A tryptophan in a helix near the end of the target chain is the landmark of this site. The target is a bacterial Rrf2 family transcriptional regulator, and the binder is a nanobody, numbered sequentially rather than by an antibody scheme. Every structure and outcome here is a model's prediction, untested by experiment.

Target sequence: MKLAAQVRYGIRILLDLSMHQSRGMVQMGDIASRQNISLKYLEQLIKPIKNAGFVTSKRGPKGGHSLAKSPNKITLAQIIRAFEKKNTPVNILEDTSNYTEHQDSLIWEAWNEAIEAFYNKLEKITLADLSMETTKRIWKNSDLLVFM

Starting design: QVQLVESGGGLVQAGGSLRLSCAASGRTGDIISVGWFRQAPGKEREFVAAINLIDGRSYYADSVKGRFTISRDNAKNTVYLQMNSLKPEDTAVYYCAAIAFNEDPSSPRRFVIYWGQGTQVTVSS

The two are predicted to dock like this:
């Protein structure tokens, strides 16, 4: 199981907002620059994040983006789900026209238990937990080039 | 771009209390965390306490846990270190430090640490 690129960058965008929003609304151009991604790619990533209710946006010269929820209310599981069109990072349900035996349901049950455990673990990790770990590592290591 | 000024140090008897202040000025919106460090003569600078301004959480070195409390006043751009039950081994120069965004576009570093000048705390037996 691999972490999709859009999920990884979605997490980085949300962490960037949580760290920078104390200065007011955060501009898309500043996020794109800090994260080293194109503005077009960032605009594509921001859509599912906004649709999930994690980000609020404001137009105009004082506009930009900020978190719509406290960082301790946004979990990694929620972020992953915001980028999935279906229910999981893997395709749990395929075309069922080939299902002929209840033995496949036992394999499917074992698989679903593993997927459920994966999401249950990530449901306990918040954006605030990641941000706190970030600053702890900076305080322990004054070489800020190592820390990203 | 960020200036930190400590105050509140001094001489106190063992068992006493002091409150240190760290006033921030300049681009204070760039600050994401404030910490206190201390350095006794002949020793390395050691971590005391820090507060994350993002979520308000704080954490402490084991040697001061339960005795020291870090807090903030956002309206004054000031972070405090309340030091209770002071011991002679708490004697040190106490430094305020801040993790802030690095605004230098020519630097590869995303964060920079600013340091105050230090304030002396002396705990007599």
């Amino acid at each position: 199981m691999k972490l999709a690129a859009q999920v990884r960058y979605g997490i980085r965008i949300l962490l960037d907002l949580s760290m920078h929003q104390s200065r007011g609304m955060v501009q898309m151009g500043d996020i794109a620059s800090r994260q080293n991604i194109s503005l077009k790619y960032l605009e594509q990533l921001i859509k599912p994040i906004k649709n999930a209710g994690f980000v609020t946006s404001k137009r105009g010269p004082k506009g930009g983006h900020s978190l719509a929820k406290s960082p301790n209310k946004i979990t990694l599981a929620q972020i992953i789900r915001a980028f999935e069109k279906k229910n999981t990072p893997v395709n749990i349900l395929e075309d069922t026209s080939n299902y002929t035996e209840h033995q496949d349901s036992l394999i499917w049950e074992a698989w679903n238990e593993a997927i459920e455990a994966f999401y249950n673990k990530l449901e306990k990790i918040t954006l605030a937990d990641l941000s706190m770990e970030t600053t702890k590592r900076i305080w322990k290591n004054s070489d800020l080039l190592v820390f990203m | 771009q960020v200036q930190l000024v400590e105050s509140g140090g001094g001489l106190v008897q063992a068992g006493g209390s002091l409150r240190l202040s760290c006033a921030a000025s300049g681009r204070t919106g760039d600050i994401i965390s404030v910490g206190w460090f201390r350095q006794a003569p002949g020793k390395e600078r050691e971590f005391v306490a820090a507060i994350n301004l993002i979520d308000g959480r704080s954490y402490y070195a084991d040697s001061v846990k339960g005795r020291f409390t870090i807090s903030r006043d956002n309206a004054k751009n000031t972070v405090y270190l309340q030091m209770n039950s002071l011991k002679p081994e708490d004697t040190a120069v106490y430094y305020c430090a801040a993790i802030a965004f690095n605004e230098d576009p020519s630097s590869p570093r995303r964060f920079v640490i600013y340091w105050g000048q230090g304030t002396q705390v002396t705990v007599s037996s």

That tryptophan, W139, initially touches binder S33, F37, A50, A97, I99 and I113. Below, changed residues belong to the binder and their contact partners to the target. Each mutant is built on, and compared with, the best design so far.

## Mutant 1

Problem: Would the model prefer the D55F, F101W, F111Y mutant for engaging the target?

Solution: No, the starting design is predicted to bind far better. Originally, D55 in CDR2 grazes A128, while in CDR3 F101 rests on M19, H20 and R23, and F111 on I138. The mutant has no reliable pose, so the cause is unresolved.

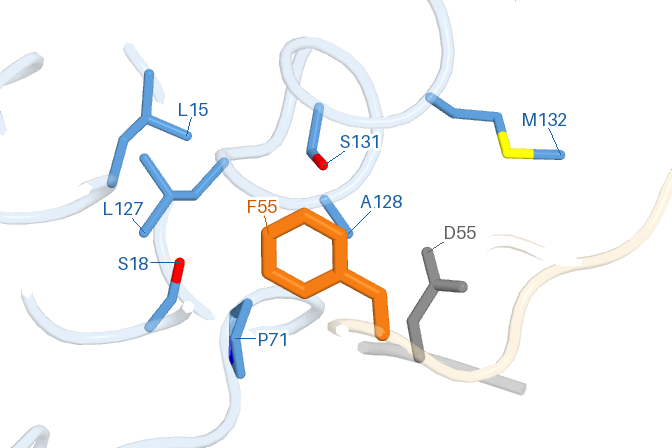
D55F near target S18, P71 and A128, with the old side chain gray, the new one orange and target residues blue. These views use one predicted model apiece and draw its polar contacts as dashes; the text counts only contacts that most of the models share.

## Mutant 2

Problem: For predicted binding, is G29S, I54S, F101W an upgrade or a downgrade?

Solution: A downgrade. The binder shifts, and S29 in CDR1 makes only glancing contact, as glycine did. S54 in CDR2 trades packing on M19 for a hydrogen bond to the S18 backbone. W101 lies on R34 instead of M19, H20 and R23. Losing both M19 contacts may contribute.

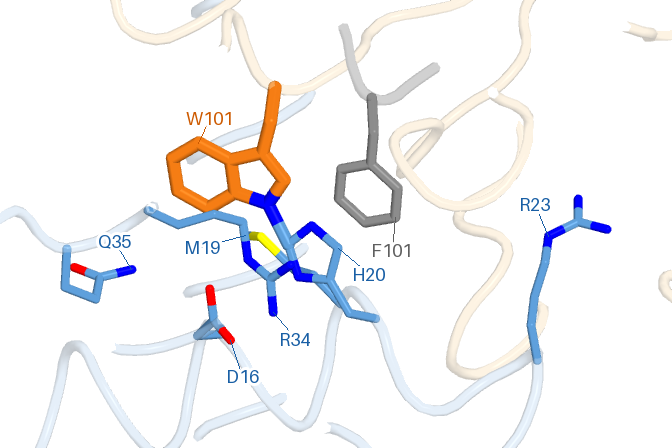
F101W with target M19, H20, R23 and R34.

## Mutant 3

Problem: Does D55F alone make the binder stick better in the model?

Solution: No, it makes predicted binding worse. The aspartate only brushes A128, yet with phenylalanine no dependable pose emerges. The contacts do not explain why this design tolerates the ring poorly.

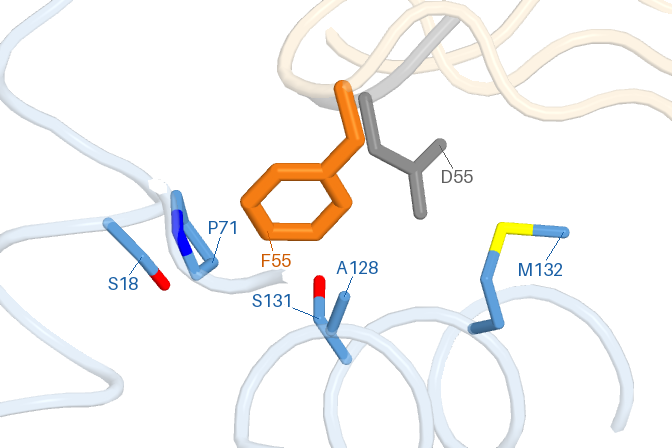
D55F near target S18, P71 and A128.

## Mutant 4

Problem: Would the model favor I32F, N52Y, R57I over the best design so far?

Solution: No, the starting design is expected to bind far better. Its I32 packs on M19 and T135, and N52 hydrogen-bonds to T135. R57 lies along A128 and M132, bonds to the A128 backbone and forms a salt bridge with D129. Isoleucine cannot make those polar links, and the two rings may crowd the interface, but the mutant's pose is uncertain.

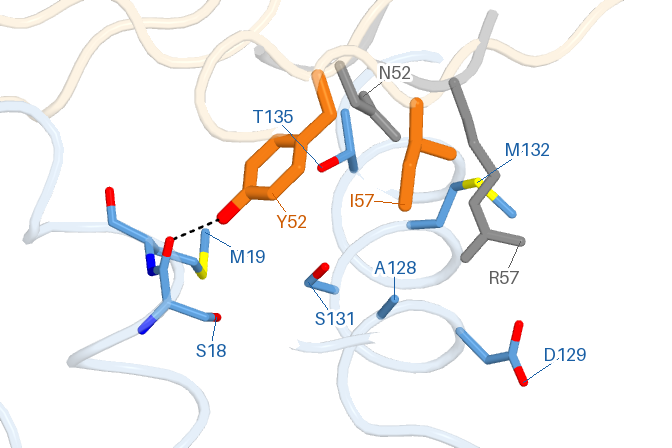
N52Y and R57I near target A128, D129, M132 and T135.

## Mutant 5

Problem: Is I54S, S58A, F111Y a computed upgrade or downgrade?

Solution: An upgrade, and all three changes are carried forward. In a shifted pose, S54 gives up M19, bonds to the S18 backbone and touches S22. A58 merely skims M132, where serine had no steady partner. Y111 keeps I138 and adds packing and a hydrogen bond to H20, which its new hydroxyl makes possible. Binder I32 also gains H20, binder N77 bonds to R23, and binder F101 leaves M19. I54S and F111Y each appeared in a losing mutant, so the combination seems to matter.

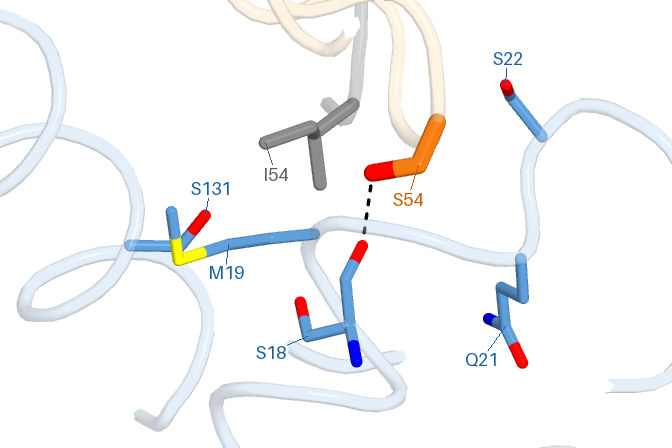
I54S with target S18, M19 and S22.

## Mutant 6

Problem: Does I32V, F101H, Y111D improve the modelled grip on the target?

Solution: No, predicted binding is far worse, with no trustworthy pose. I32 covers M19 and H20, F101 rests on R34, and Y111 spans H20 and I138. All three replacements are smaller, which probably leaves this patch poorly covered.

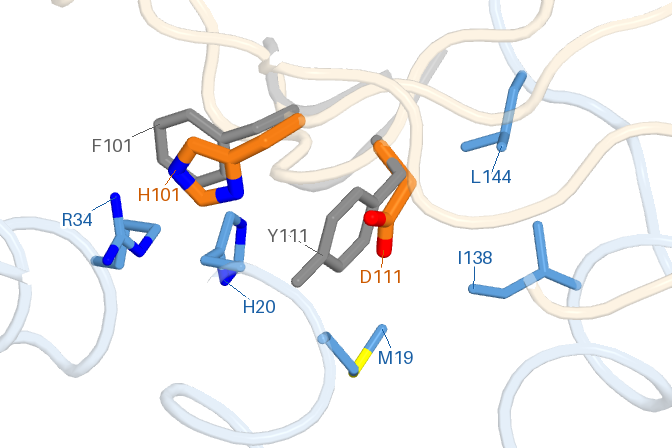
Y111D and F101H near target H20, R34 and I138.

## Mutant 7

Problem: Would the A97R mutant be the model's preferred binder?

Solution: No, the best design so far is predicted to bind far better. A97, at the base of CDR3, sits against W139. Arginine yields no convincing pose, probably because a long, charged side chain cannot fit where a methyl group meets the ring.

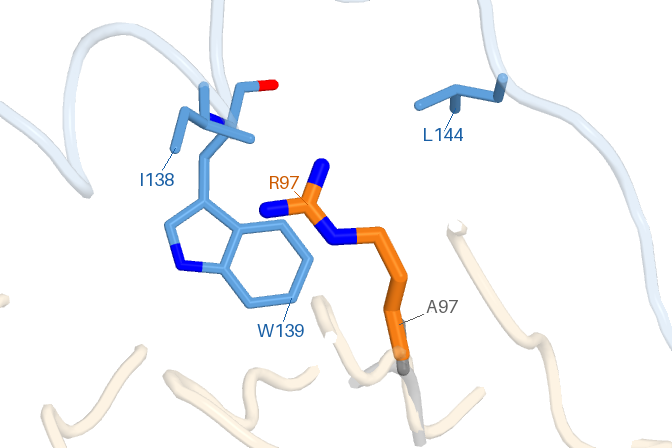
A97R laid onto the earlier pose, near target I138, W139 and L144.

## Mutant 8

Problem: For predicted binding, is S33A a step up or down?

Solution: Neither; it is a sideways move and is not kept. Alanine in this CDR1 position still touches T135 but loses serine's packing and hydrogen bond with W139. Other contacts rearrange: binder D30 and E103 gain salt bridges to R23, while binder I32 leaves H20. The serine's bond appears dispensable, or is compensated.

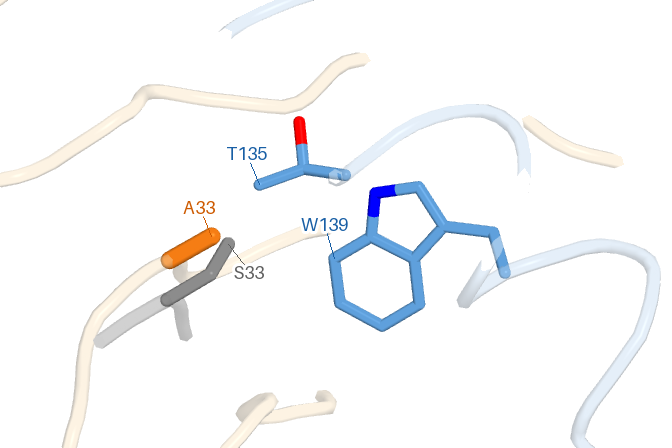
S33A with target T135 and W139.

## Mutant 9

Problem: Does T28S, S54K, Y59F make the binder hold on better in the model?

Solution: No, it worsens predicted binding. S28 loses a faint contact with R23. K54 abandons S18 and S22 for a salt bridge with D129, and F59 in CDR2 keeps K136 but swaps M132 for T135 and W139. As the pose shifts, binder I32 loses M19 and H20, so the new contacts may cost more than they supply.

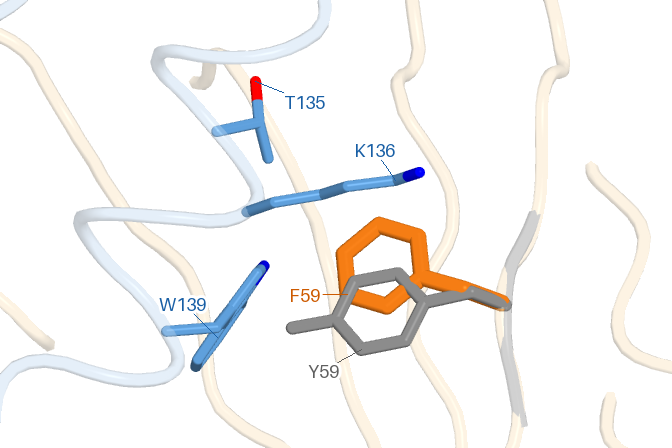
Y59F with target T135, K136 and W139, the old binder laid onto the new pose.

## Mutant 10

Problem: Would the model choose S54I, I99K, Y114R over the best design so far?

Solution: No, the existing design is expected to bind far better, and the mutant cannot be placed with confidence. S54I removes the hydroxyl beside S18. In CDR3, I99 nestles against T135, I138 and W139, and Y114 against F147. Putting charges on these largely nonpolar surfaces is a plausible cause.

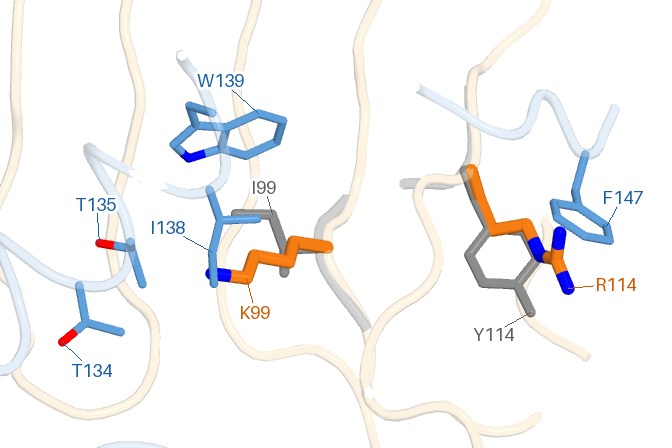
I99K and Y114R laid onto the earlier pose, near target I138, W139 and F147.

## Mutant 11

Problem: Is I31D, Y59D, I99E a predicted upgrade or downgrade?

Solution: A large downgrade, without a reliable pose. I31 hardly reaches S22, but Y59 covers M132 and K136, and I99 meets T135, I138 and W139. Carboxylates are costly to bury, and mutants with either charge at 99 have now lost, though always alongside other changes.

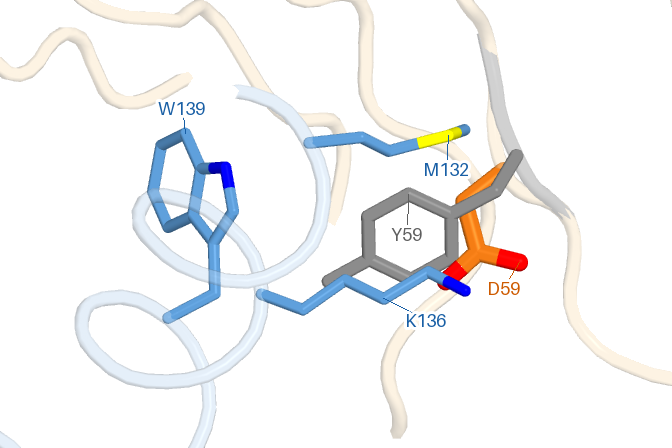
Y59D laid onto the earlier pose, near target M132, K136 and W139.

## Mutant 12

Problem: Does S54Q, R57L, I99M strengthen computed binding?

Solution: No, it weakens it. Q54 bonds to S22 and the M19 backbone instead of S18, and M99 keeps isoleucine's partners. L57 still touches A128 but loses the backbone bond, the M132 contact and the D129 salt bridge. Binder I32 also leaves M19 and H20. These losses probably outweigh glutamine's new bonds.

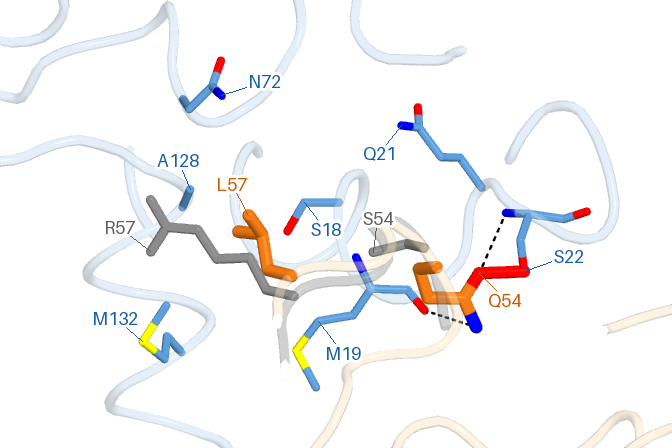
S54Q and R57L with target S18, M19, S22, A128 and M132.

## Mutant 13

Problem: Would the model prefer the S33E, N52L, F101W mutant?

Solution: Yes, it is predicted to bind better, and all three changes are kept. E33 retains the W139 hydrogen bond and adds one to T135, apparently taking over from N52, whose leucine replacement only grazes S18 and S131. The broader W101 covers H20 as well as R34. Binder S54 gains Q21 and binder T28 bonds to R23, while binder A50 leaves W139. No single change can claim the gain.

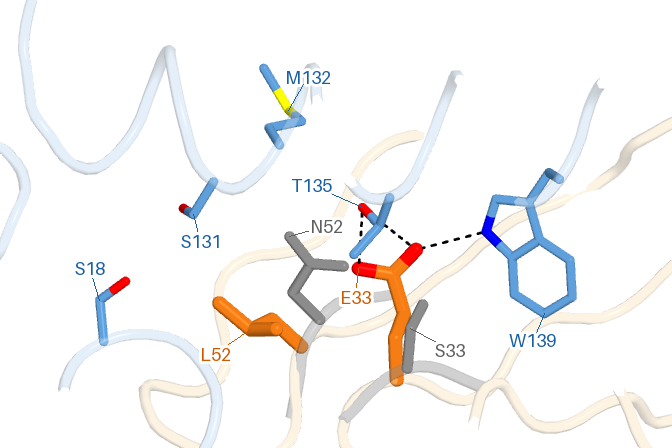
S33E and N52L with target S18, S131, T135 and W139.

## Mutant 14

Problem: For modelled binding, is E33L, A98W, W101D an upgrade or a downgrade?

Solution: A large downgrade, with no credible pose. Leucine cannot make E33's bonds to T135 and W139, and aspartate cannot cover H20 and R34 as the ring does. A98 only skirts W139, and tryptophan there may crowd CDR3. Any of these could be responsible.

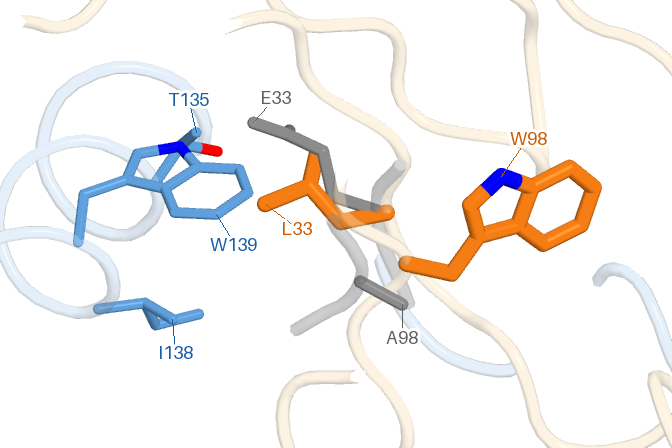
E33L and A98W near target T135, I138 and W139.

## Mutant 15

Problem: Does I31L, L52I, Y59M help the binder stick in the model?

Solution: No, predicted binding is far worse. L31 remains marginal at S22, and I52 gains packing on M132. M59 keeps M132 and K136 but lacks the hydrogen bond that Y59 now makes to W139. Binder Y111 and T28 also lose their bonds to H20 and R23, so these mild-looking swaps may loosen a wider polar network.

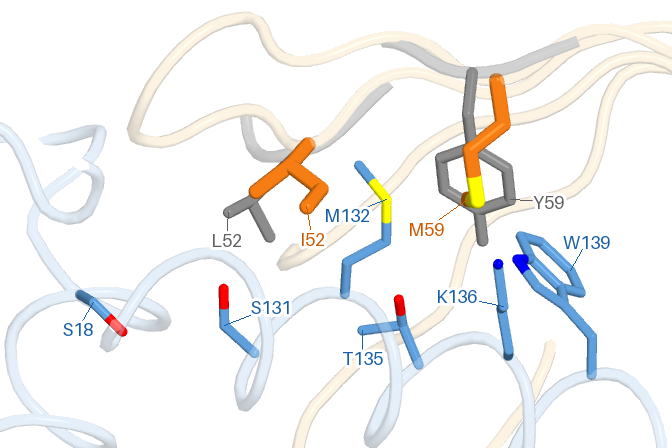
Y59M and L52I with target M132, K136 and W139.

## Mutant 16

Problem: Would the model rate Y111I above the best design so far?

Solution: No, the tyrosine design is predicted to bind far better. Y111 packs on M19 and I138 and hydrogen-bonds to H20, whereas isoleucine reaches only I138. Binder I32 also loses H20, and binder S54 its bond to S18. This lone change suggests that tyrosine's reach and hydroxyl help seat the whole binder.

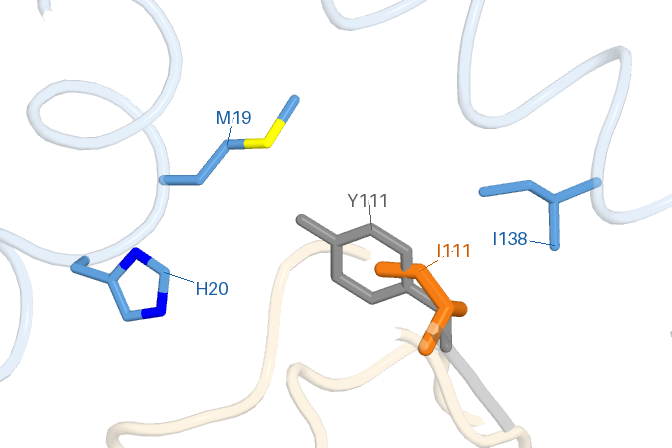
Y111I with target M19, H20 and I138.

## Mutant 17

Problem: Is L52P, R57E, Y111R an expected upgrade or downgrade?

Solution: A large downgrade, in a shifted pose. P52 has no steady partner. E57 loses the hold on A128 and puts a negative charge in the region of target D129. R111 keeps I138 but turns from M19 and H20 toward M148, bonding to its backbone. Length without tyrosine's partners seems insufficient.

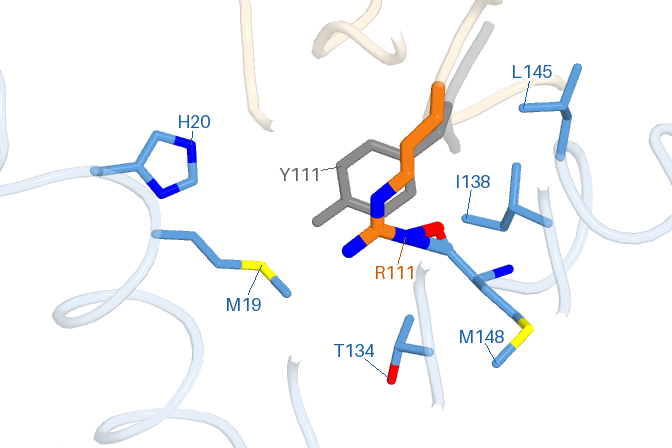
Y111R with target M19, H20, I138 and M148.

## Mutant 18

Problem: Does D55F make the present design stick better in the model?

Solution: Yes, it improves predicted binding and is kept. Aspartate scarcely reaches P71, but phenylalanine settles against S18, Q21, L67 and P71, giving the ring a partly nonpolar bed. Binder L52 gains M19, and binder Y111 packs on H20. The same change hurt the starting design, so the intervening changes, perhaps those at neighboring 52 and 54, probably bring this patch within reach.

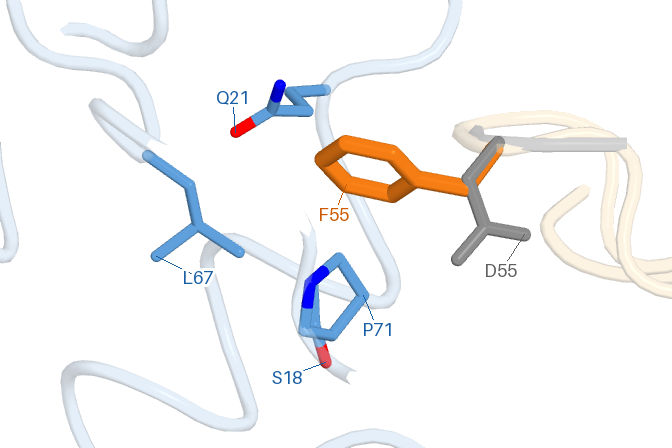
D55F with target S18, Q21, L67 and P71.

## What the target wants

The best design overall carries S33E, N52L, I54S, D55F, S58A, F101W and F111Y. It has a confidently modelled interface and is predicted to bind far better than the start.

Final design: QVQLVESGGGLVQAGGSLRLSCAASGRTGDIIEVGWFRQAPGKEREFVAAILLSFGRAYYADSVKGRFTISRDNAKNTVYLQMNSLKPEDTAVYYCAAIAWNEDPSSPRRYVIYWGQGTQVTVSS

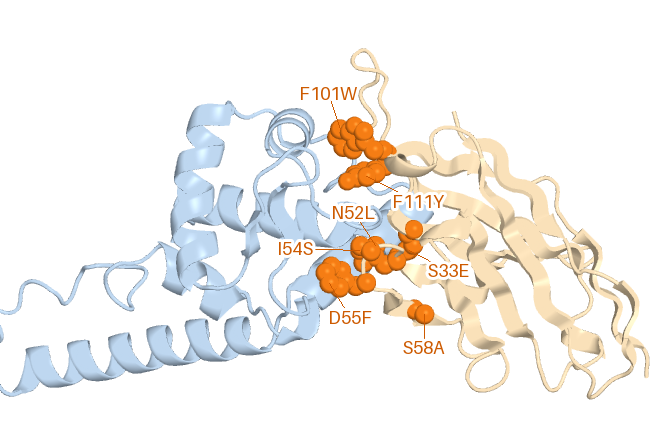
The final complex, target pale blue and binder pale orange, with side chains that differ from the start as orange spheres.

Around target T135, I138 and W139, the predictions favor nonpolar packing from binder F37, I99 and I113, a small residue at 97, and hydrogen bonds from E33 and Y59. At target M19 and H20, they favor binder I32, L52 and especially Y111, with W101 extending the cover to target R34. CDR2 does best with serine at 54 for the target's S18 backbone, arginine at 57 for its A128 and D129, and phenylalanine at 55 for its L67 and P71, though that ring helps only in the later design.

The predictions disfavor arginine at 97 and isoleucine at 111. Less directly, since these changes came in groups, they argue against charges at 99, replacing R57 or Y59, and shrinking the ring at 101. They favor a binder that holds the target's M19 and H20 patch and its W139 helix at the same time.